Engineer: A tyrosine on one helix of the target sits among glutamines and a leucine, offering both a ring to pack against and a hydroxyl to bond with. The protein is the transcription antitermination factor NusB from Candidatus Coatesbacteria.

Its sequence is: MTRRRLARESALQMLYQAELAGADGVRESYWSTRFPHPEVVEFADRLVERYFADPERIDGLVRENLENYRLERLGHIERALLRAALAEMLEGETPARVVIDEAVEIGRDYAGEEAVAIVNAVLDRAARKLGLL

The starting 92-residue minibinder is: MKELIRKLEKLIAEFRRRIRFILGDDEDSKKLSKYVDKMAELAKKAAEGDKEALREALDLILEAKDEFEDTGNKELNLMFNTLQNIVAMILR

Here is the predicted structure of the unmutated complex.
């Protein structure tokens, strides 16, 4: 598993936990039992911080690209994954196709095939609206 | 604190519903269900004011995590990690 993949998975887990239990202390709690390479911590924390810098924008992008499907009907894993992926896309350092492909693979691993279609569709639509594809 | 315990209860209930989809309908699923049912009982006691129940829940989460570690199942690991972290946040 690459450092970037581990970082993306870590951001997913932190955003998942933040939604369920609140954002306060989530980074400290998550990293307290883990000792990955510092680059993993830095990358993952950057994604989490970017989401919380403007959660309404990122959640708005998700809603806009769900069409008639409501955000509240997404599973918690799918929602956290979309939040992390859009945070990475808006950063602009990783090509959008790479971000989408990584998110789809992580979604398959964490939520099964049922997550793949919606994650891919939402991110593809968002990336096209942002001019990144 | 009391809001976090309610969130813990909701997560345990969601985890309980997910076990069969994660592990199938077999002995591992039945065994994990027993762990999660006990976690739910302890979380309810904590919500009623039993502070020792949270420590017992953490011990049980760690025991279950160790028992199911070899599955390599990512969704299962996420659920254990999340439960562990929430209980730790409450106990701090």
């Amino acid at each position: 598993m690459t450092r970037r993949r581990l970082a993306r998975e870590s951001a997913l887990q932190m955003l998942y936990q933040a939604e369920l239990a609140g954002a306060d202390g989530v980074r400290e709690s998550y990293w307290s039992t883990r000792f990955p390479h510092p680059e993993v911590v830095e990358f993952a924390d950057r994604l989490v911080e970017r989401y919380f810098a403007d959660p309404e924008r990122i959640d708005g992008l998700v809603r806009e690209n769900l069409e008639n499907y409501r955000l509240e009907r997404l599973g918690h894993i799918e929602r956290a994954l979309l939040r992390a992926a859009l945070a990475e896309m808006l950063e602009g350092e990783t090509p959008a196709r790479v971000v989408i492909d990584e998110a789809v693979e992580i979604g398959r691993d964490y939520a099964g095939e049922e997550a793949v279609a919606i994650v891919n569709a939402v991110l593809d639509r968002a990336a096209r609206k942002l001019g990144l594809l | 604190m009391k809001e976090l315990i309610r969130k813990l209860e909701k997560l345990i209930a969601e985890f309980r519903r997910r076990i069969r989809f994660i592990l199938g309908d077999d002995e591992d699923s039945k065994k994990l269900s027993k762990y999660v049912d006990k976690m739910a009982e302890l979380a309810k006691k904590a919500a009623e004011g039993d502070k020792e129940a949270l420590r017992e829940a953490l011990d049980l989460i760690l025991e279950a995590k160790d028992e199911f570690e070899d599955t390599g199942n990512k969704e299962l690991n996420l659920m254990f990690n999340t439960l562990q972290n929430i209980v730790a946040m409450i106990l701090r």

How do they meet?

Analyst: Mostly through binder helix 4, which runs from the target's Glu9 and Tyr110, across that tyrosine, Tyr16, to Ser29. Binder helix 1 rests on the target's Leu20 and Ala21. All structures and outcomes here are model predictions, and experiments might disagree. Each variant is compared with the parent, the best design so far.

Engineer: Tell me what Met89→Gln, in helix 4, does to predicted affinity.

Analyst: Lowers it. Methionine packs against the target's Ser29, which glutamine only grazes. The binder shifts, and its Asn81 and Asn85 lose hydrogen bonds to the target's Gln13 and Gln17. In this setting, the amide apparently finds nothing to replace the packing.

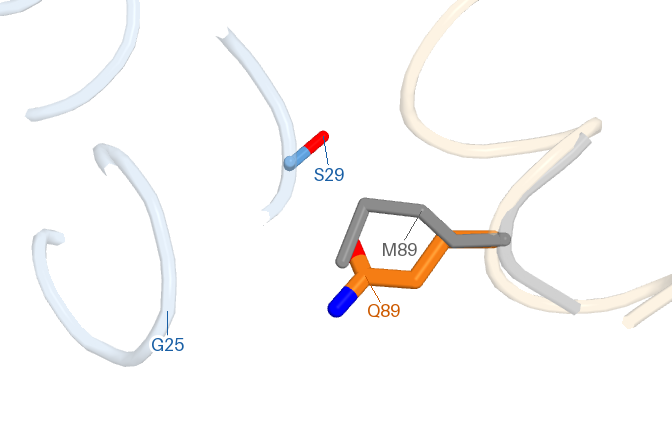
Met89→Gln near Gly25 and Ser29, with the old binder laid onto the new pose, the old side chain gray, the new orange and target residues blue. Each close-up shows one of several predicted models, with close polar atoms joined by dashes; the discussion ignores those that don't recur across predictions.

Engineer: Comment on whether Lys74→Asn, in the same helix, favours or disfavours binding.

Analyst: It is predicted to disfavour binding. Lysine forms a salt bridge with the target's Glu9 and lies against Asp109 and Tyr110. The shorter, neutral asparagine keeps only Tyr110, so either charge or reach could matter.

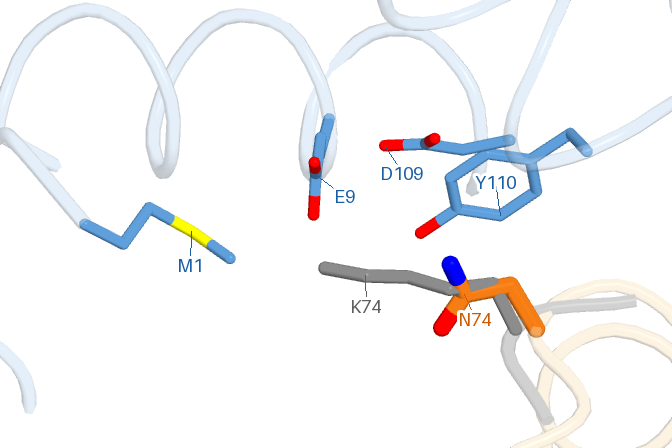
Lys74→Asn with the target's Glu9, Asp109 and Tyr110.

Engineer: Is the Lys74→Leu variant expected to bind worse?

Analyst: No, about equally, and the parent stays. Leucine loses the salt bridge but still packs on the target's Asp109 and Tyr110, while other binder residues gain contacts with Gln13. That suggests lysine's hydrocarbon stem supplies much of its value.

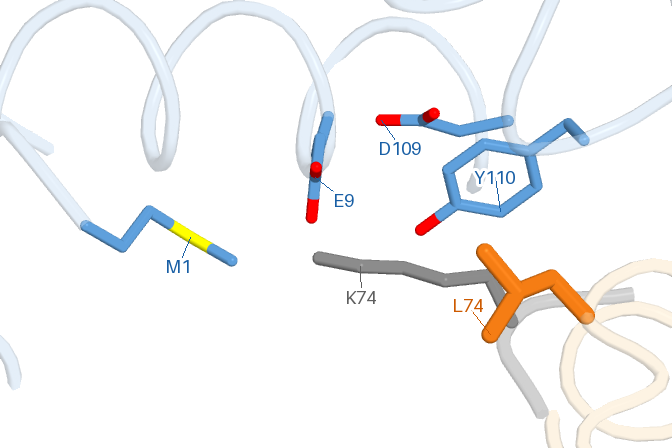
Lys74→Leu with the target's Glu9, Asp109 and Tyr110.

Engineer: What does Leu78→Asn, a turn along, do to computed affinity?

Analyst: Leaves it about unchanged, so leucine stays. Leucine touches the target's Gln13, Tyr16, Ile77 and Tyr110; asparagine keeps just the tyrosines. A new hydrogen bond from binder Asn81 to the target's Arg34 may help compensate.

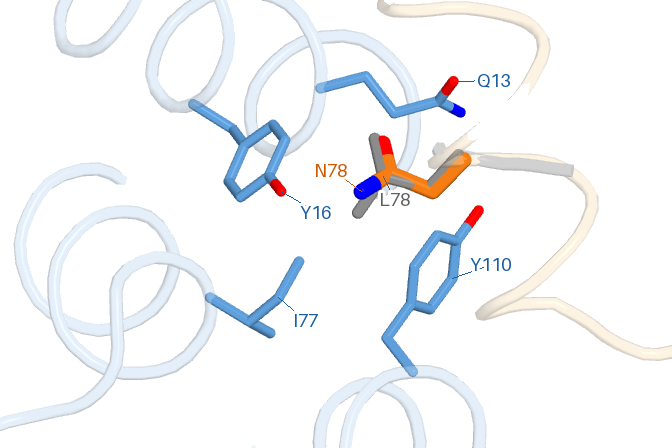
Leu78→Asn among the target's Gln13, Tyr16, Ile77 and Tyr110.

Engineer: Does Asn85→Gly, also in helix 4, favour or disfavour binding?

Analyst: It favours binding in the model, and this variant becomes the parent. Asparagine hydrogen-bonds to the target's Gln17 and packs against Ser29. With glycine, the backbone itself bonds to Ser29, and binder Asn81 reaches the target's Arg34. Glycine usually costs helix stability, but here it probably permits a closer approach, even though binder Lys65 ends up near the similarly charged Arg34.

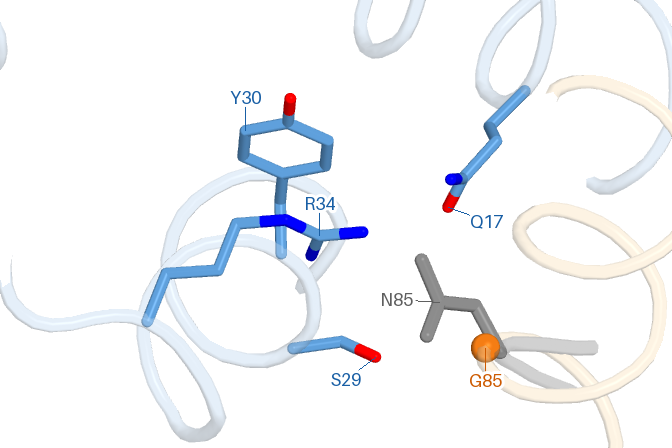
Asn85→Gly with the target's Gln17, Ser29, Tyr30 and Arg34.

Engineer: Is the Lys74→Tyr variant expected to bind worse?

Analyst: Yes, far worse. Tyrosine keeps the packing on the target's Asp109 and Tyr110 and loses the Glu9 salt bridge. Leucine does the same without harm in the earlier parent, so the contacts leave the drop unexplained. The rigid ring may be too bulky.

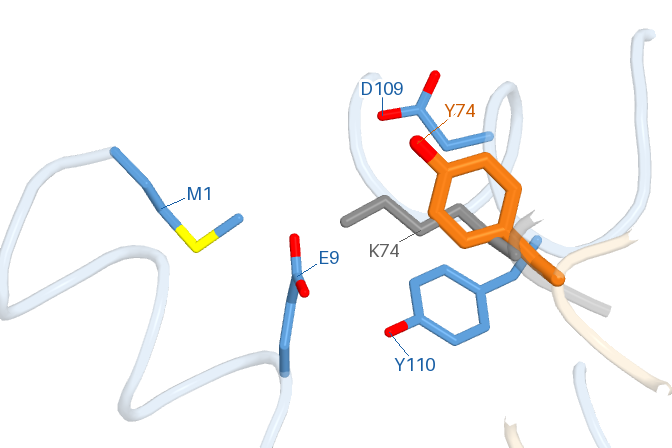
Lys74→Tyr with the target's Glu9, Asp109 and Tyr110.

Engineer: Tell me what Ile86→Leu with Arg92→His does to predicted affinity.

Analyst: Lowers it. Either side chain at 86, in helix 4, packs on the target's Ala21. At the binder's tail, arginine brushes the target's Glu28, Ser29 and Ser32, while histidine has no lasting contact. Hydrogen bonds from binder Lys7 to the target's Ala21 backbone and from Asn81 to Arg34 also disappear. Neither substitution can be blamed separately.

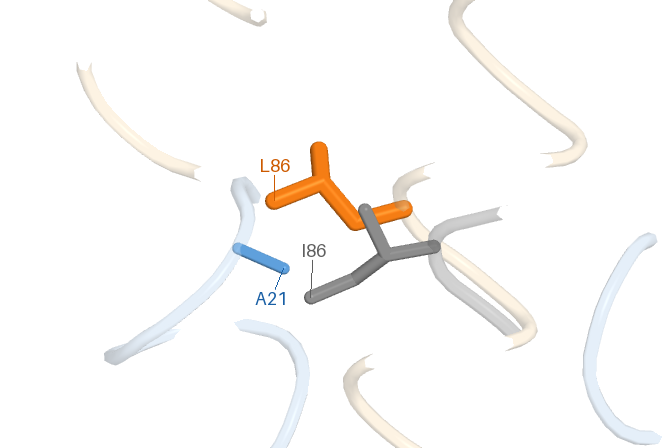
Ile86→Leu beside the target's Ala21.

Engineer: Comment on whether Glu75→Tyr with Leu78→Tyr favours binding.

Analyst: The pair is predicted to disfavour it. Glu75 packs only on the target's Ile77; tyrosine there adds Tyr110 and a hydrogen bond to Tyr16. The ring at 78 bonds to the target's Gln17 but gives up Ile77 and Tyr110. The binder shifts, and its Lys7 and Asn81 lose bonds to Ala21 and Gln13. Two large rings may gain local contacts by unseating the rest.

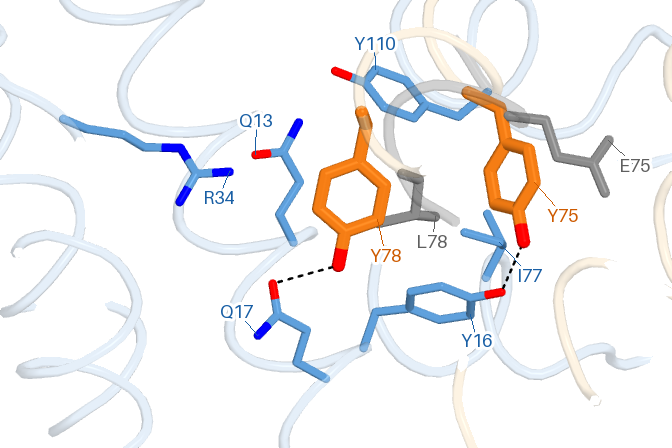
Glu75→Tyr and Leu78→Tyr around the target's Gln13, Tyr16, Gln17, Ile77 and Tyr110.

Engineer: Is the Arg55→Asn variant, in helix 3, expected to bind worse?

Analyst: Yes, worse. Neither residue has a stable contact with the target, yet binder Lys7 leaves the target's Ala21 and Gly85 loses its bond to Ser29. Any effect is presumably indirect, perhaps through the fold, since asparagine suits helices poorly.

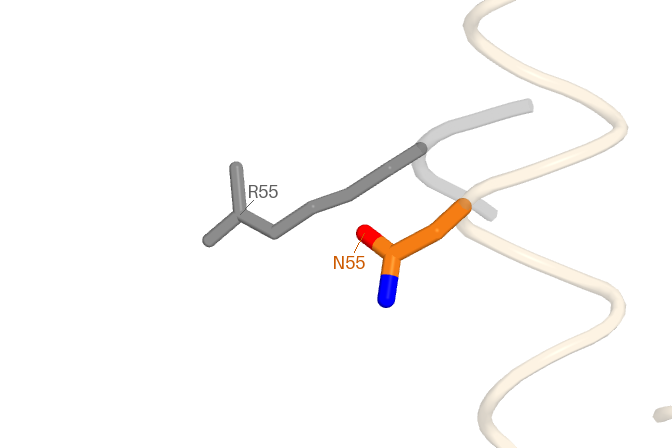
Arg55→Asn, with no target residue close enough to draw.

Engineer: What do Lys7→Leu and Thr82→His together do to computed affinity?

Analyst: Lower it sharply. In the parent, Lys7 of helix 1 packs on the target's Ala21 and bonds to its backbone, while Thr82 of helix 4 rests on Tyr16 and Gln17. The variant has no reliable bound arrangement, so its contacts can't be interpreted.

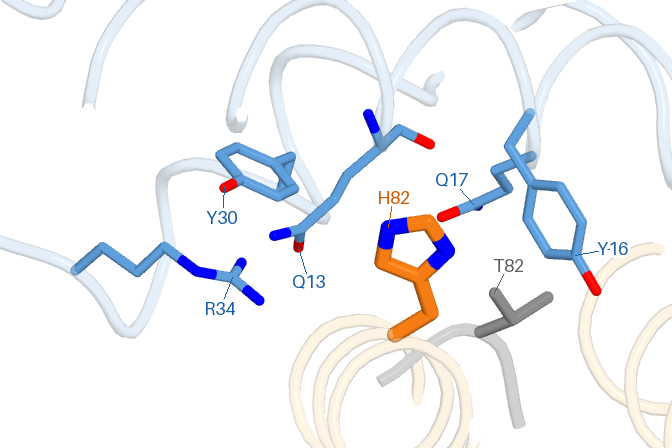
Thr82→His near the target's Gln13, Tyr16 and Gln17.

Engineer: Does Lys7→Leu alone favour or disfavour binding?

Analyst: It strongly disfavours binding in the model. Leucine still packs on the target's Ala21, but its side chain cannot hydrogen-bond. The binder moves, and its Lys74 and Asn81 lose their links to Glu9 and Gln13. Lysine may help position helix 1. This substitution could account for the previous drop, leaving His82 unjudged.

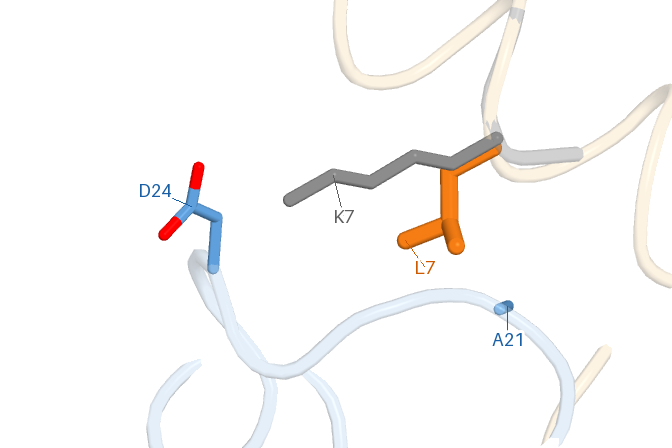
Lys7→Leu near the target's Ala21 and Asp24, with the old binder laid onto the new pose.

Engineer: Is the variant with Lys74→Arg and Leu78→Ala expected to bind worse?

Analyst: Yes, far worse. Arginine preserves lysine's contacts, salt bridge included, whereas alanine keeps only the target's Tyr16 and loses Gln13, Ile77 and Tyr110. A gap at 78 is a plausible cause, though arginine's bulk could contribute.

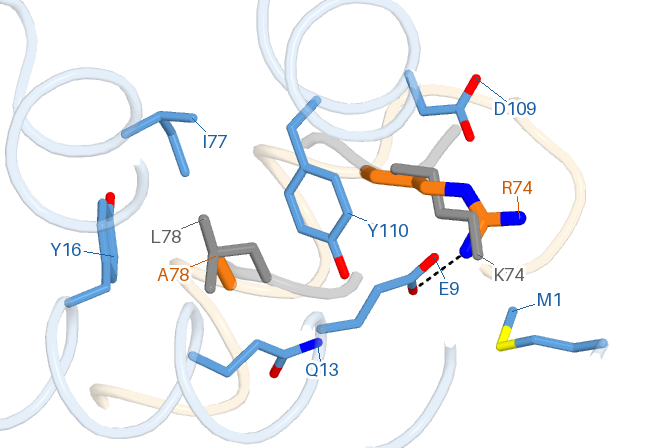
Lys74→Arg and Leu78→Ala with the target's Glu9, Tyr16, Ile77 and Tyr110.

Engineer: Tell me what Thr82→Ser does to predicted affinity.

Analyst: Lowers it. Serine gains hydrogen bonds to the target's Gln13 and Gln17 but loses threonine's packing on Tyr16. Binder Lys7 and Gly85 also lose their bonds to the target. Threonine's methyl group seems worth more than the new polar contacts.

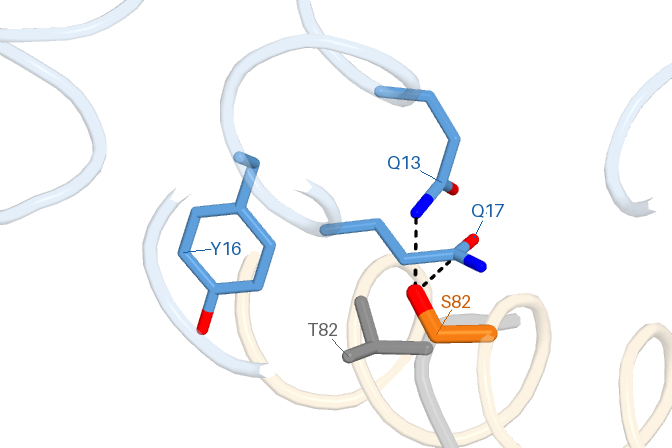
Thr82→Ser with the target's Gln13, Tyr16 and Gln17.

Engineer: Comment on whether Met89→Glu favours or disfavours binding.

Analyst: It is predicted to disfavour binding strongly. Methionine's packing on the target's Ser29 goes unreplaced, the binder shifts, and its Asn81 loses both Gln13 and Arg34. A carboxylate may be unwelcome near the target's acidic Asp24 and Glu28.

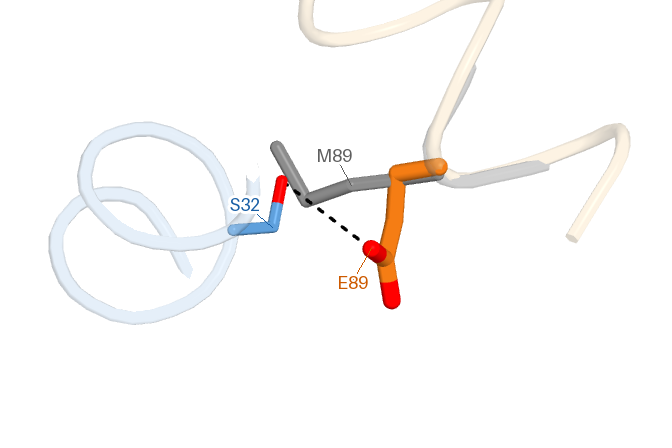
Met89→Glu near the target's Ser32, with the old binder laid onto the new pose.

Engineer: Is the variant with Ala88→Leu and Met89→Gln expected to bind worse?

Analyst: No, far better, and it becomes the parent. Leucine packs on the target's Ser29, which alanine hardly reaches. Gln89 trades methionine's Ser29 contact for hydrogen bonds to the target's Gln17 and the loop backbone at Gly22 and Asp24. Binder Gly85 and Arg92 gain bonds to Gln17 and Asp24, though Lys7 loses its bond to Ala21. Since glutamine alone is unfavourable in the starting design, it may need Leu88, Gly85 or both; the credit can't be divided.

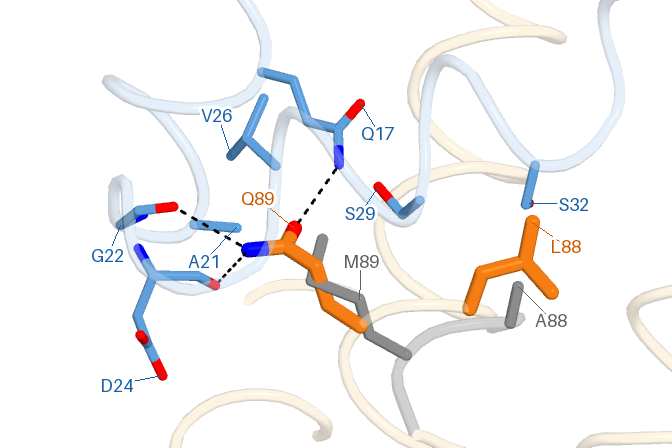
Ala88→Leu and Met89→Gln with the target's Gln17, Gly22, Asp24 and Ser29.

Engineer: What does Leu88→Pro do to computed affinity?

Analyst: Lowers it greatly. Leucine's packing on the target's Ser29 vanishes, and proline makes no lasting contact. Lacking a backbone NH, it probably also distorts the end of helix 4.

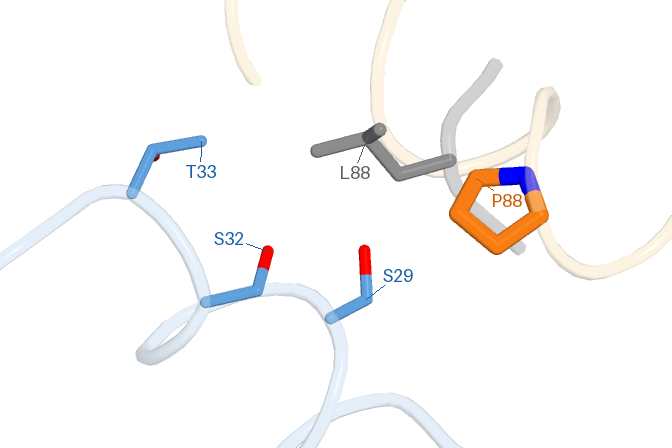
Leu88→Pro near the target's Ser29, Ser32 and Thr33.

Engineer: Does Leu11→Phe with Gly24→Ser favour or disfavour binding?

Analyst: The pair favours binding in the model and is carried forward. In helix 1, Leu11 touches the target's Leu20, while phenylalanine reaches Tyr16 as well. Binder position 24 lies in a loop and stays clear of the target either way. The wider hydrophobic contact is the likelier cause, though it isn't tested alone.

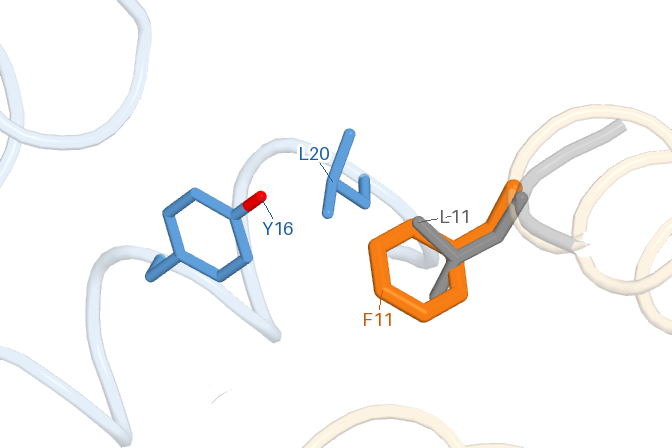
Leu11→Phe with the target's Tyr16 and Leu20.

Engineer: Is the variant with Leu32→Ala and Arg92→Ser expected to bind worse?

Analyst: No, about equally, so the parent stands. Binder position 32, in helix 2, has no stable target contact before or after. Serine loses arginine's packing on the target's Gly25, which suggests that this tail contact matters little.

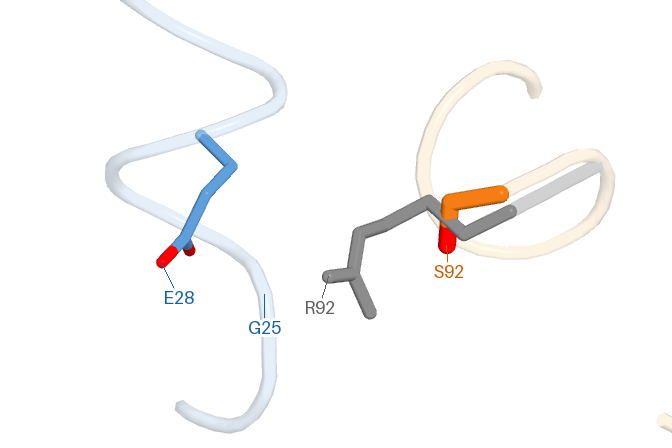
Arg92→Ser near the target's Gly25 and Glu28.

Engineer: Tell me what Leu88→Arg does to predicted affinity.

Analyst: Lowers it steeply. Arginine gives up leucine's packing on the target's Ser29 and only skims Thr33. Unlike proline, it suits a helix, which points to the lost packing or the added charge.

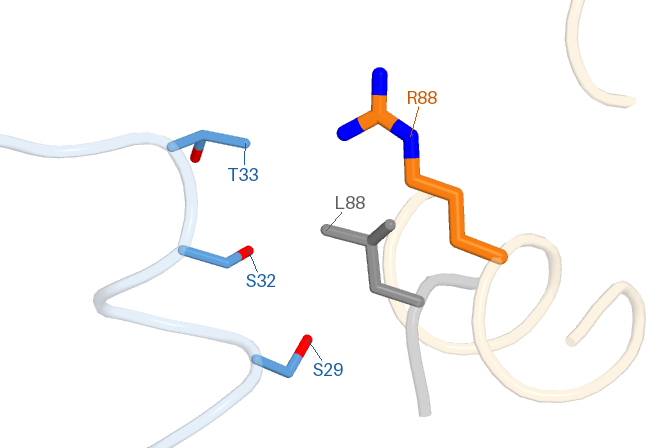
Leu88→Arg near the target's Ser29, Ser32 and Thr33.

Engineer: Which design is best overall?

Analyst: The one carrying Leu11→Phe, Gly24→Ser, Asn85→Gly, Ala88→Leu and Met89→Gln. It is predicted to bind far better than the starting design, with a confidently modelled interface.

Its sequence is: MKELIRKLEKFIAEFRRRIRFILSDDEDSKKLSKYVDKMAELAKKAAEGDKEALREALDLILEAKDEFEDTGNKELNLMFNTLQGIVLQILR

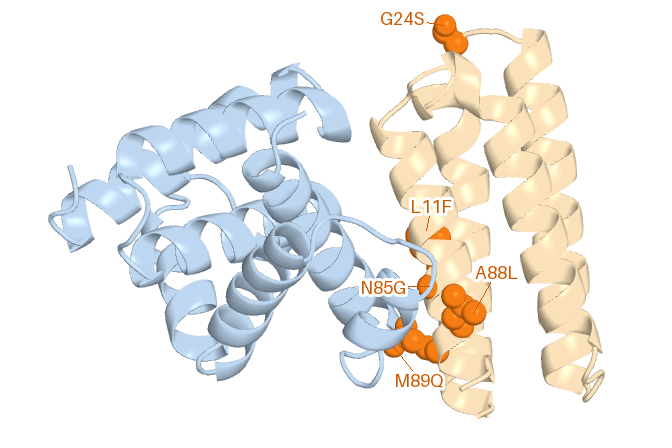
The final complex, with the target pale blue, the binder pale orange and side chains that differ from the start as orange spheres.

Engineer: What does this target want from a binder?

Analyst: The predictions favour a close-fitting helix 4, supported by helix 1. Around the target's Tyr16, they favour binder Phe11, threonine's methyl at 82 and a medium-sized residue at 78, either leucine or asparagine. Binder Asn81 bonds to the target's Gln13 and Arg34, and often loses one or both in poorer variants. Position 74 suits lysine, or leucine in the starting design, against the target's Asp109 and Tyr110. Lys7 and Ile86 cover the target's Ala21. Toward the helix's end, the favoured combination is Gly85 for room, Leu88 on the target's Ser29 and Gln89 bonding to its Gln17 and loop backbone.

The predictions argue against asparagine or tyrosine at 74, paired tyrosines at 75 and 78, Arg74 with Ala78, leucine at 7, serine at 82, proline or arginine at 88, and glutamate at 89. Even away from the interface, Arg55 is better kept than changed to asparagine. Extra contacts appear to help only when the rest of the binder stays well seated.